Student: The target is a lipid/polyisoprenoid-binding YceI-like domain-containing protein from Flavobacteriaceae.

Target sequence: MKKSFINLFAVLLIITVTTNGSAQKLITKTGNIKFQASMPTYEDVSAENKSVSAILEQSTGDFAALVLIKGFRFKTALMEEHFNENYMESEKFSKATLKGKISDLDVSKITNTSKNFTLKGDLTIHGKTKPVTLLVKVSKAANGVNINGSFEVKPEDFDIEIPNLVRKKIADKVKIEYNFSLIK

Starting minibinder: MSEREREIRSAVYNLAWELEKFMRKGESVDEIVEDFMEDFRRYFRELGRPLSEEGERIAREAARALVEEARR

Predicted structure:
């Protein structure tokens, strides 16, 4: 009898501590990132990664994302080979990361209407880290929030080599679009 | 220029590493272009839009122009 009460009380304490801790974090492992290289004549280079991990700490606005470079899919296997081997060197630099904080985010006040917030953080691509300030759009999801937006990167800022043949013939910026449905 | 021709000419830029690889081997322009065409045909096969005879002519023209310009 007394052991059953102690076990029930201990279970309630463990559940309360665990659920409170877990309820502070919103997570996805199926985040979406698309990128598209801008071309002067015809846009045919795009890739999508549907397996991006991201986490938001609700109480602080702390945000992190992790992208496995080999998770990007192209329309052709040849383009995937080029991306991994020649551009990203993904055997050596397997991941990209963003670690930062979303300012003034109160998840309890988020509605179905998208609202803009500032994310300041460190973006690491190809083993190079740069500070970034991004405008992120946050809206209500069924069990959490959606975070989406876009920004541009210059491959050369991250020591990503562009073929000499086309360096002066193509745009030197890549548009990155992201969409995360973060849930408890 | 037709939309198909624009697609083919743009795809030469998408595969610029293949051209640059062959150029670094010191091959002649003719050799570079023909070696590139193997990869270029693969690209369009993988897209499900294999090249026609005219498409191959356009691709060779675009690849040759790019290689010749880079060697000036």

Tutor: Every structure and change in binding here comes from a computational model judging predicted interfaces, not from measurement.

Student: What does changing the binder's Ala16 to Phe do?

Tutor: It is predicted to weaken binding. Ala16, in helix 1, rests against target Pro163 and Val166, whereas the variant cannot be placed reliably. A ring is probably too bulky there.

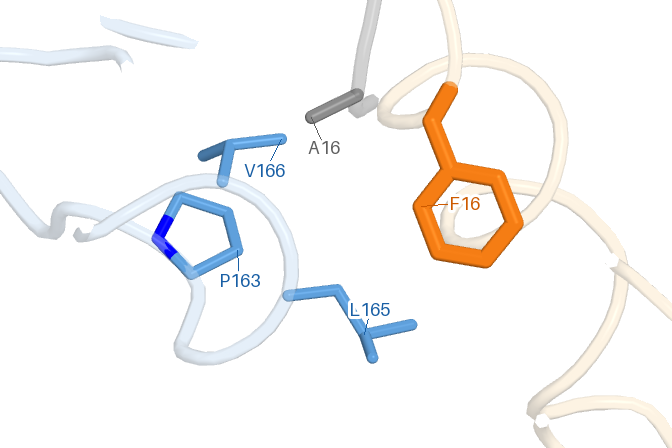
Ala16 to Phe by target Pro163, Leu165 and Val166, with the old side chain gray, the new orange and target residues blue. Each close-up shows one of several predicted models, with close polar atoms joined by dashes; the text goes by what most predictions agree on, which may be fewer bonds.

Student: And its neighbor, Trp17 to Leu?

Tutor: That ranks higher and becomes the incumbent. Leucine keeps target Asn86, Tyr87 and Pro163 but gives up Glu161, while binder Ala16 gains target Leu165. The smaller side chain may let the helix settle against that loop.

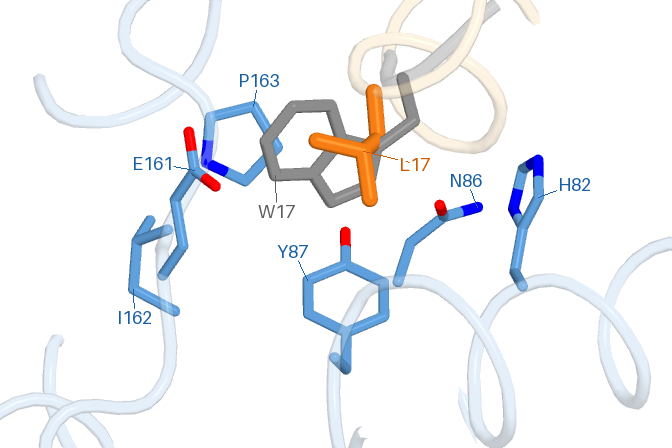
Trp17 to Leu by target Asn86, Tyr87, Glu161 and Pro163.

Student: What about Asn14 to Phe with Leu15 to Ile?

Tutor: The pair ranks lower. In helix 1, Asn14 only grazes the target and Leu15 meets target Leu78. The variant has no dependable pose, so contacts cannot tell us which substitution is responsible.

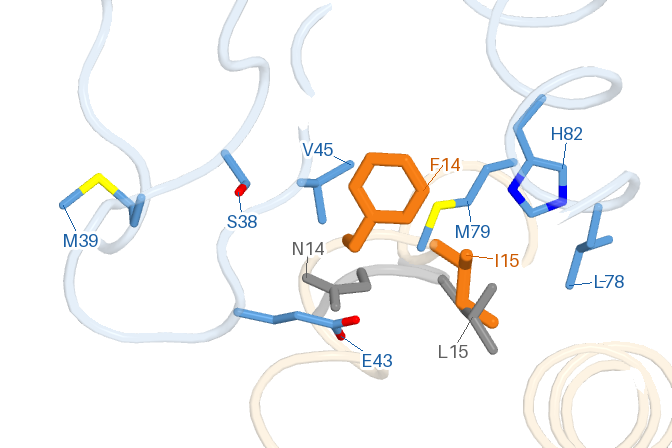
Asn14 to Phe and Leu15 to Ile by target Met39, Val45, Leu78 and Met79.

Student: How does Glu20 to Asn fare?

Tutor: It is predicted to be damaging. Glu20, in the loop after helix 1, hydrogen-bonds to the backbone of target Asn164 and Leu165, despite the like charge of target Glu161 nearby. Shorter asparagine might miss those bonds in this arrangement, though the variant's placement is uncertain.

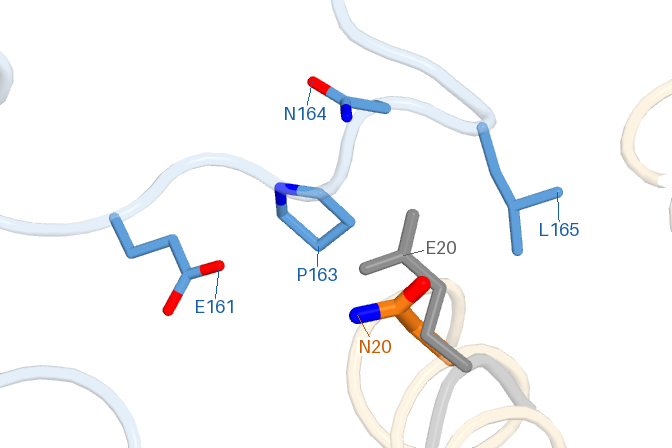
Glu20 to Asn by target Glu161, Asn164 and Leu165.

Student: Suppose Asn14 to Ile, Glu18 to Phe and Glu20 to Asn come together?

Tutor: They are predicted to strengthen binding greatly, and all carry forward. The binder shifts, and Ile14 meets target Thr41. Where Glu18 hydrogen-bonds to target His82, Phe18 nestles among target Val45, Phe74, Met79, His82, Phe83 and Tyr87, with backbone hydrogen bonds to His82 and Tyr87. Asn20 retains only target Pro163. Filling that largely hydrophobic pocket plausibly outweighs the lost loop bonds, but no substitution can take sole credit.

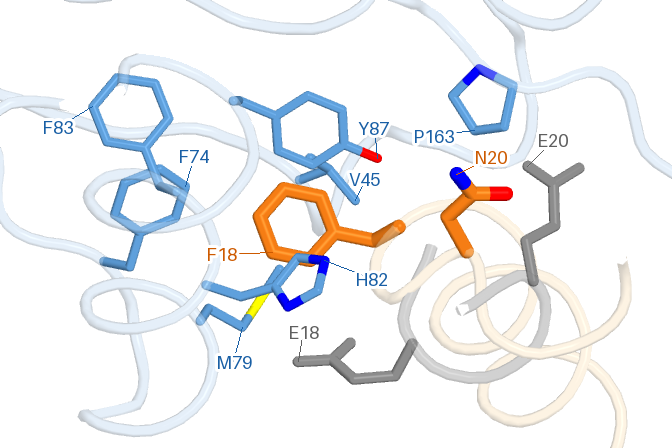
Glu18 to Phe and Glu20 to Asn by target Phe74, His82, Phe83 and Pro163, with the old binder laid onto the new pose.

Student: What happens with Leu19 to Tyr and Phe22 to Leu?

Tutor: This variant ranks far lower. In the incumbent, Leu19 in helix 1 touches target His82, and Phe22 in the following loop touches target Leu165. Neither replacement holds a lasting contact, and the pose moves, suggesting that one or both originals help seat the helix.

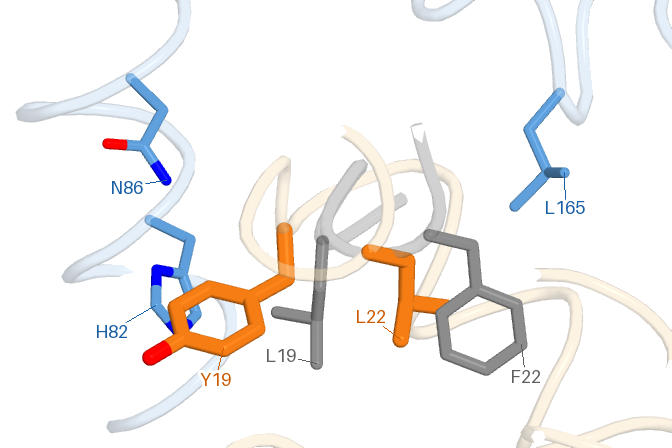
Leu19 to Tyr and Phe22 to Leu by target His82, Asn86 and Leu165.

Student: And Phe18 to Ala with Phe40 to Ile?

Tutor: Predicted binding weakens sharply. The binder shifts, and alanine reaches only target Met79 and His82. Binder position 40, in helix 2, has no persistent target contact either way, so the emptied pocket is the likelier cause, although an effect on the binder's fold is possible.

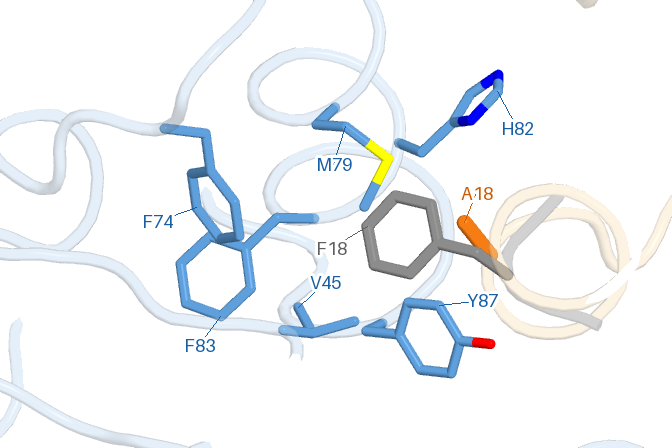
Phe18 to Ala by target Val45, Phe74, Met79, His82, Phe83 and Tyr87.

Student: What of Phe18 to Asp with Asn20 to Gln?

Tutor: That is predicted to be tolerated, ranking about level, so the incumbent stays. Asp18 trades the pocket for a hydrogen bond to target His82. In a shifted pose, Gln20 keeps target Pro163 and adds hydrogen bonds to Glu161 and the Asn164 backbone, while binder Tyr13 bonds to target Lys169. These polar contacts may compensate for the missing ring.

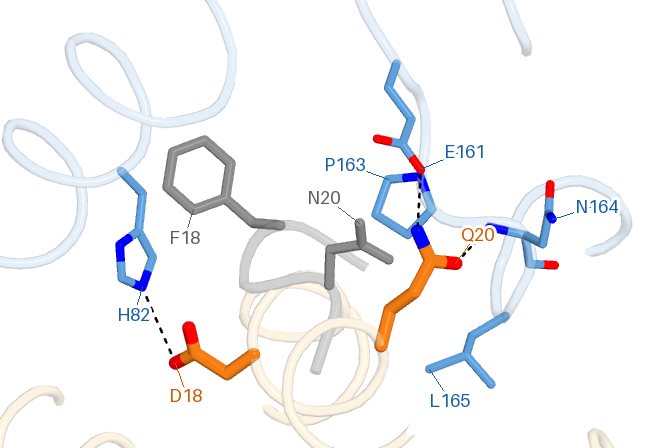
Phe18 to Asp and Asn20 to Gln by target His82, Glu161 and Asn164, with the old binder laid onto the new pose.

Student: How about Ile14 to Glu, Glu46 to Pro and Glu69 to Tyr?

Tutor: Together they are predicted to be severely damaging, with no trustworthy pose. In the incumbent, Ile14 meets target Thr41, Glu69 in helix 3 meets target Val166, and Glu46 in helix 2 hydrogen-bonds to the backbone of target Ala77 and Leu78. Proline would forfeit those bonds and could distort helix 2, but its share of the loss is unknown.

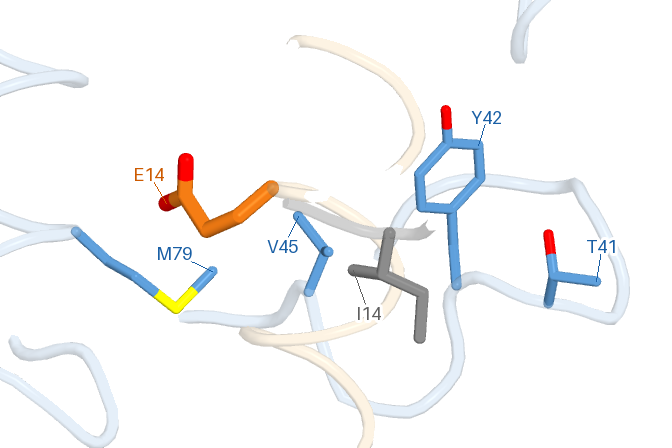
Ile14 to Glu by target Thr41, Tyr42, Val45 and Met79, with the variant laid onto the earlier pose.

Student: What do Tyr13 to Phe and Leu17 to Phe do?

Tutor: They are predicted to be advantageous, giving a new incumbent. Binder position 13 moves from target Thr41 to Met39, Pro40, Val166 and Ile170. Position 17 keeps target Ile170 and exchanges Leu165 for Met39, Ile162, Pro163 and Ala171. Both rings appear to suit this nonpolar surface between target loops.

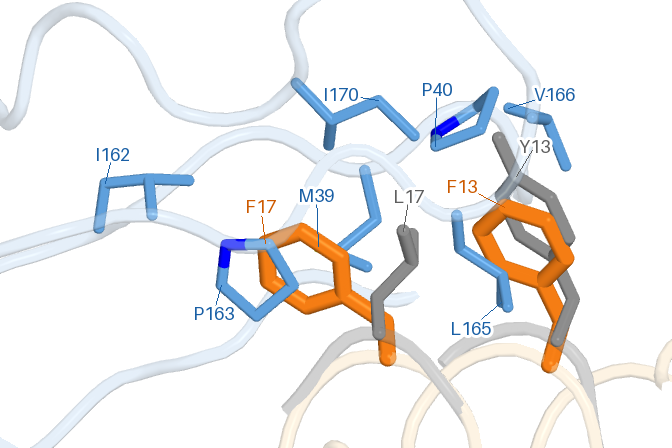
Tyr13 to Phe and Leu17 to Phe by target Met39, Pro40, Ile162 and Ile170.

Student: And Ser10 to Ala, earlier in helix 1?

Tutor: The ranking is essentially unchanged, and serine stays. Its hydrogen bond to target Thr41 gives way to alanine packing against Thr41 and Tyr42, apparently an even trade.

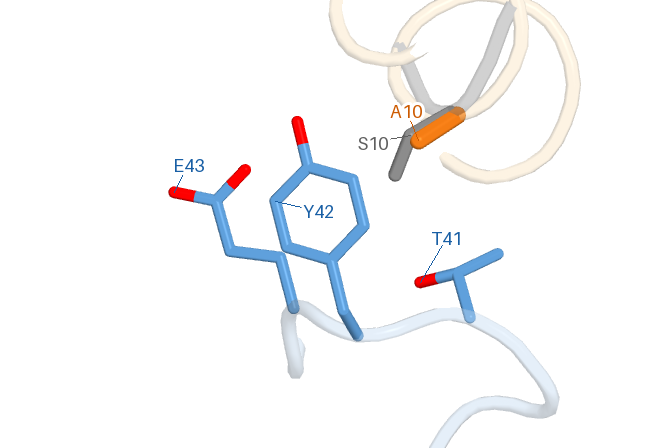
Ser10 to Ala by target Thr41, Tyr42 and Glu43.

Student: What comes of Phe17 to Leu with Lys25 to Pro?

Tutor: It ranks far lower, with no convincing placement. Leucine replaces the ring lying against target Met39 and Ile162. Lys25 has no stable target contact, but proline could reshape its loop, so either substitution may contribute.

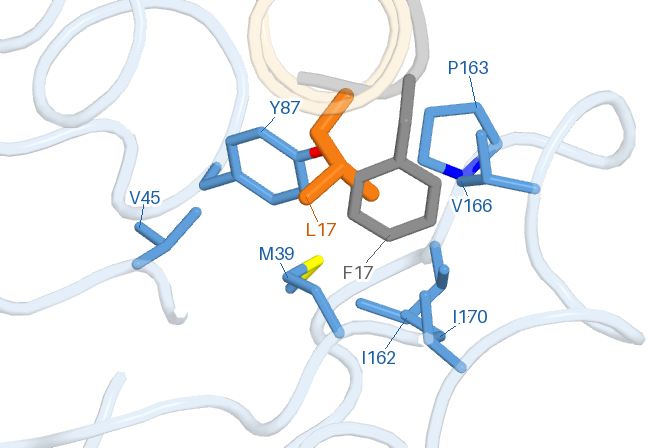
Phe17 to Leu by target Met39, Ile162, Pro163 and Ile170.

Student: And Ile14 to Leu, Phe17 to Trp and Phe18 to Asp?

Tutor: This combination is predicted to weaken binding greatly. As the binder shifts, position 14 leaves target Met39, Thr41 and Glu43 for Val45 and Met79. Trp17 moves toward target Asn86, Tyr87 and Glu161, and Asp18 merely brushes target His82. Vacating both phenylalanine sites probably costs more than the new contacts return.

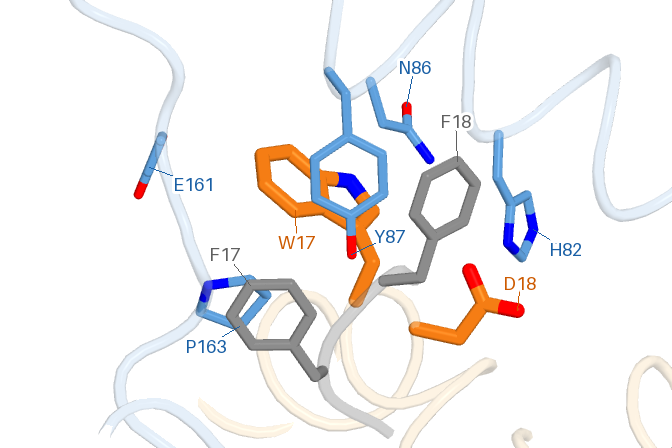
Phe17 to Trp and Phe18 to Asp by target His82, Asn86 and Tyr87, with the old binder laid onto the new pose.

Student: What if Phe17 to Leu accompanies Arg49 to Lys?

Tutor: The variant falls far below the incumbent. Leu17 keeps target Ile170 and gains Leu165 and a backbone hydrogen bond to Tyr87, but loses Met39, Ile162, Pro163 and Ala171. The conservative loop substitution at binder position 49 makes no sustained target contact, which points toward the lost ring.

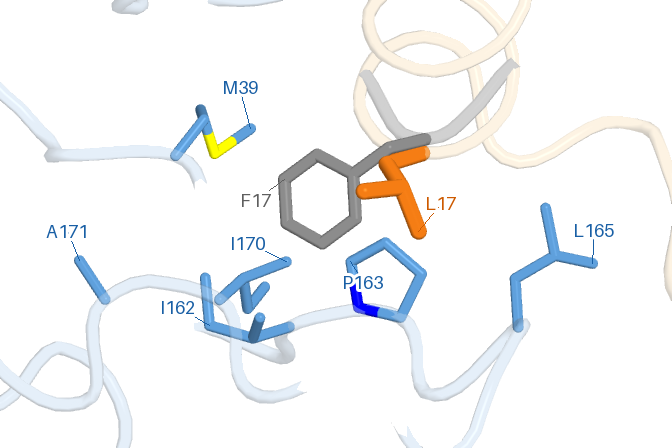
Phe17 to Leu by target Met39, Ile162, Leu165 and Ile170.

Student: How does Phe22 to Tyr compare?

Tutor: It is predicted to be highly damaging. Phe22 lies against target Leu165, whereas tyrosine only skims target His82, and binder Phe17 loses target Pro163. The added hydroxyl may be poorly accommodated at this nonpolar contact.

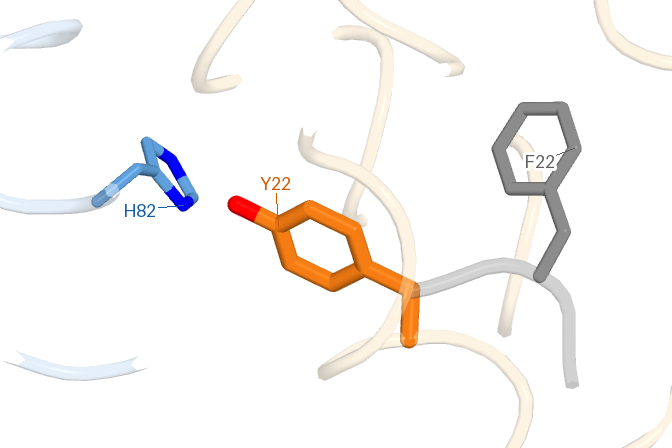
Phe22 to Tyr by target His82, with the old binder laid onto the new pose.

Student: And Phe17 to Leu with Ser52 to Asp?

Tutor: That ranks lower. Leu17 picks up target Asn164, Leu165 and Lys169 but loses Met39, Ile162 and Ala171, while binder Phe13 loses target Val166 and Ile170. Binder loop position 52 holds no regular target contact in either form, so poorer packing around position 17 is the likelier explanation.

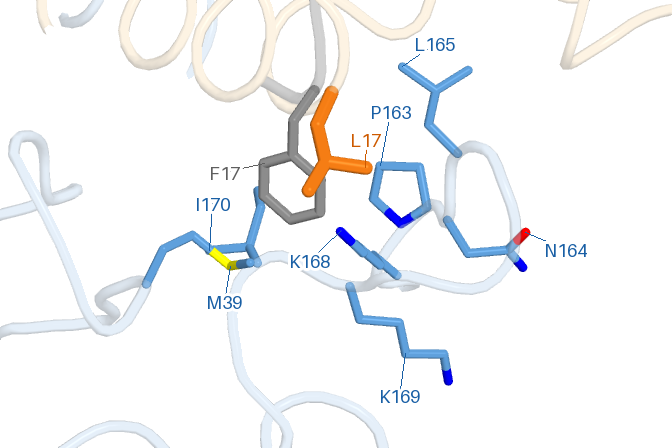
Phe17 to Leu by target Met39, Asn164, Leu165 and Lys169.

Student: Which design ranks highest overall?

Tutor: The one carrying Tyr13 to Phe, Asn14 to Ile, Trp17 to Phe, Glu18 to Phe and Glu20 to Asn. It ranks far above the start, with a confidently predicted interface.

Its sequence: MSEREREIRSAVFILAFFLNKFMRKGESVDEIVEDFMEDFRRYFRELGRPLSEEGERIAREAARALVEEARR

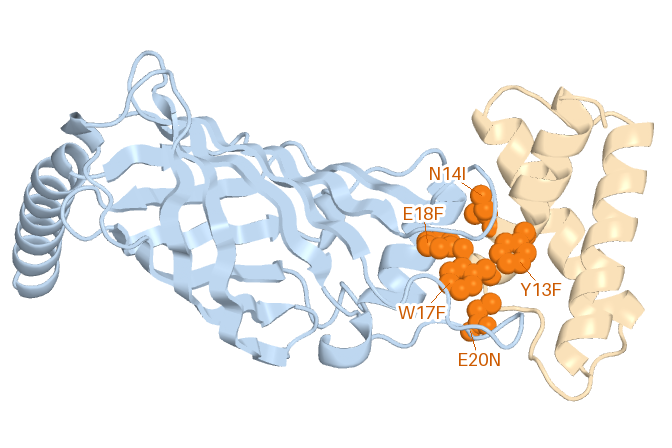
The final complex, with the target pale blue, the binder pale orange and side chains that differ from the start as orange spheres.

Student: So what does this target want from a binder?

Tutor: The predictions favor a hydrophobic face on helix 1: Phe13 and Phe17 between the target loops bearing Met39 and Ile170, Ile14 beside target Thr41, and Phe18 in the pocket around target Phe74 and Phe83. They favor keeping Leu19 against target Leu78 and His82, and Phe22 against target Leu165. On helix 2, acidic Glu46 bonds to the target backbone and basic Arg42 pairs with target Glu81, though neither is tested alone.

Binder position 10 accepts serine or alanine, and Asp18 with Gln20 is a tolerated polar alternative in an earlier design. The predictions disfavor a bulky ring at 16 and tyrosine at 22. Judging from combined substitutions, they also disfavor alanine at 18, replacing Phe17 with leucine or tryptophan, and possibly proline at 25 or 46.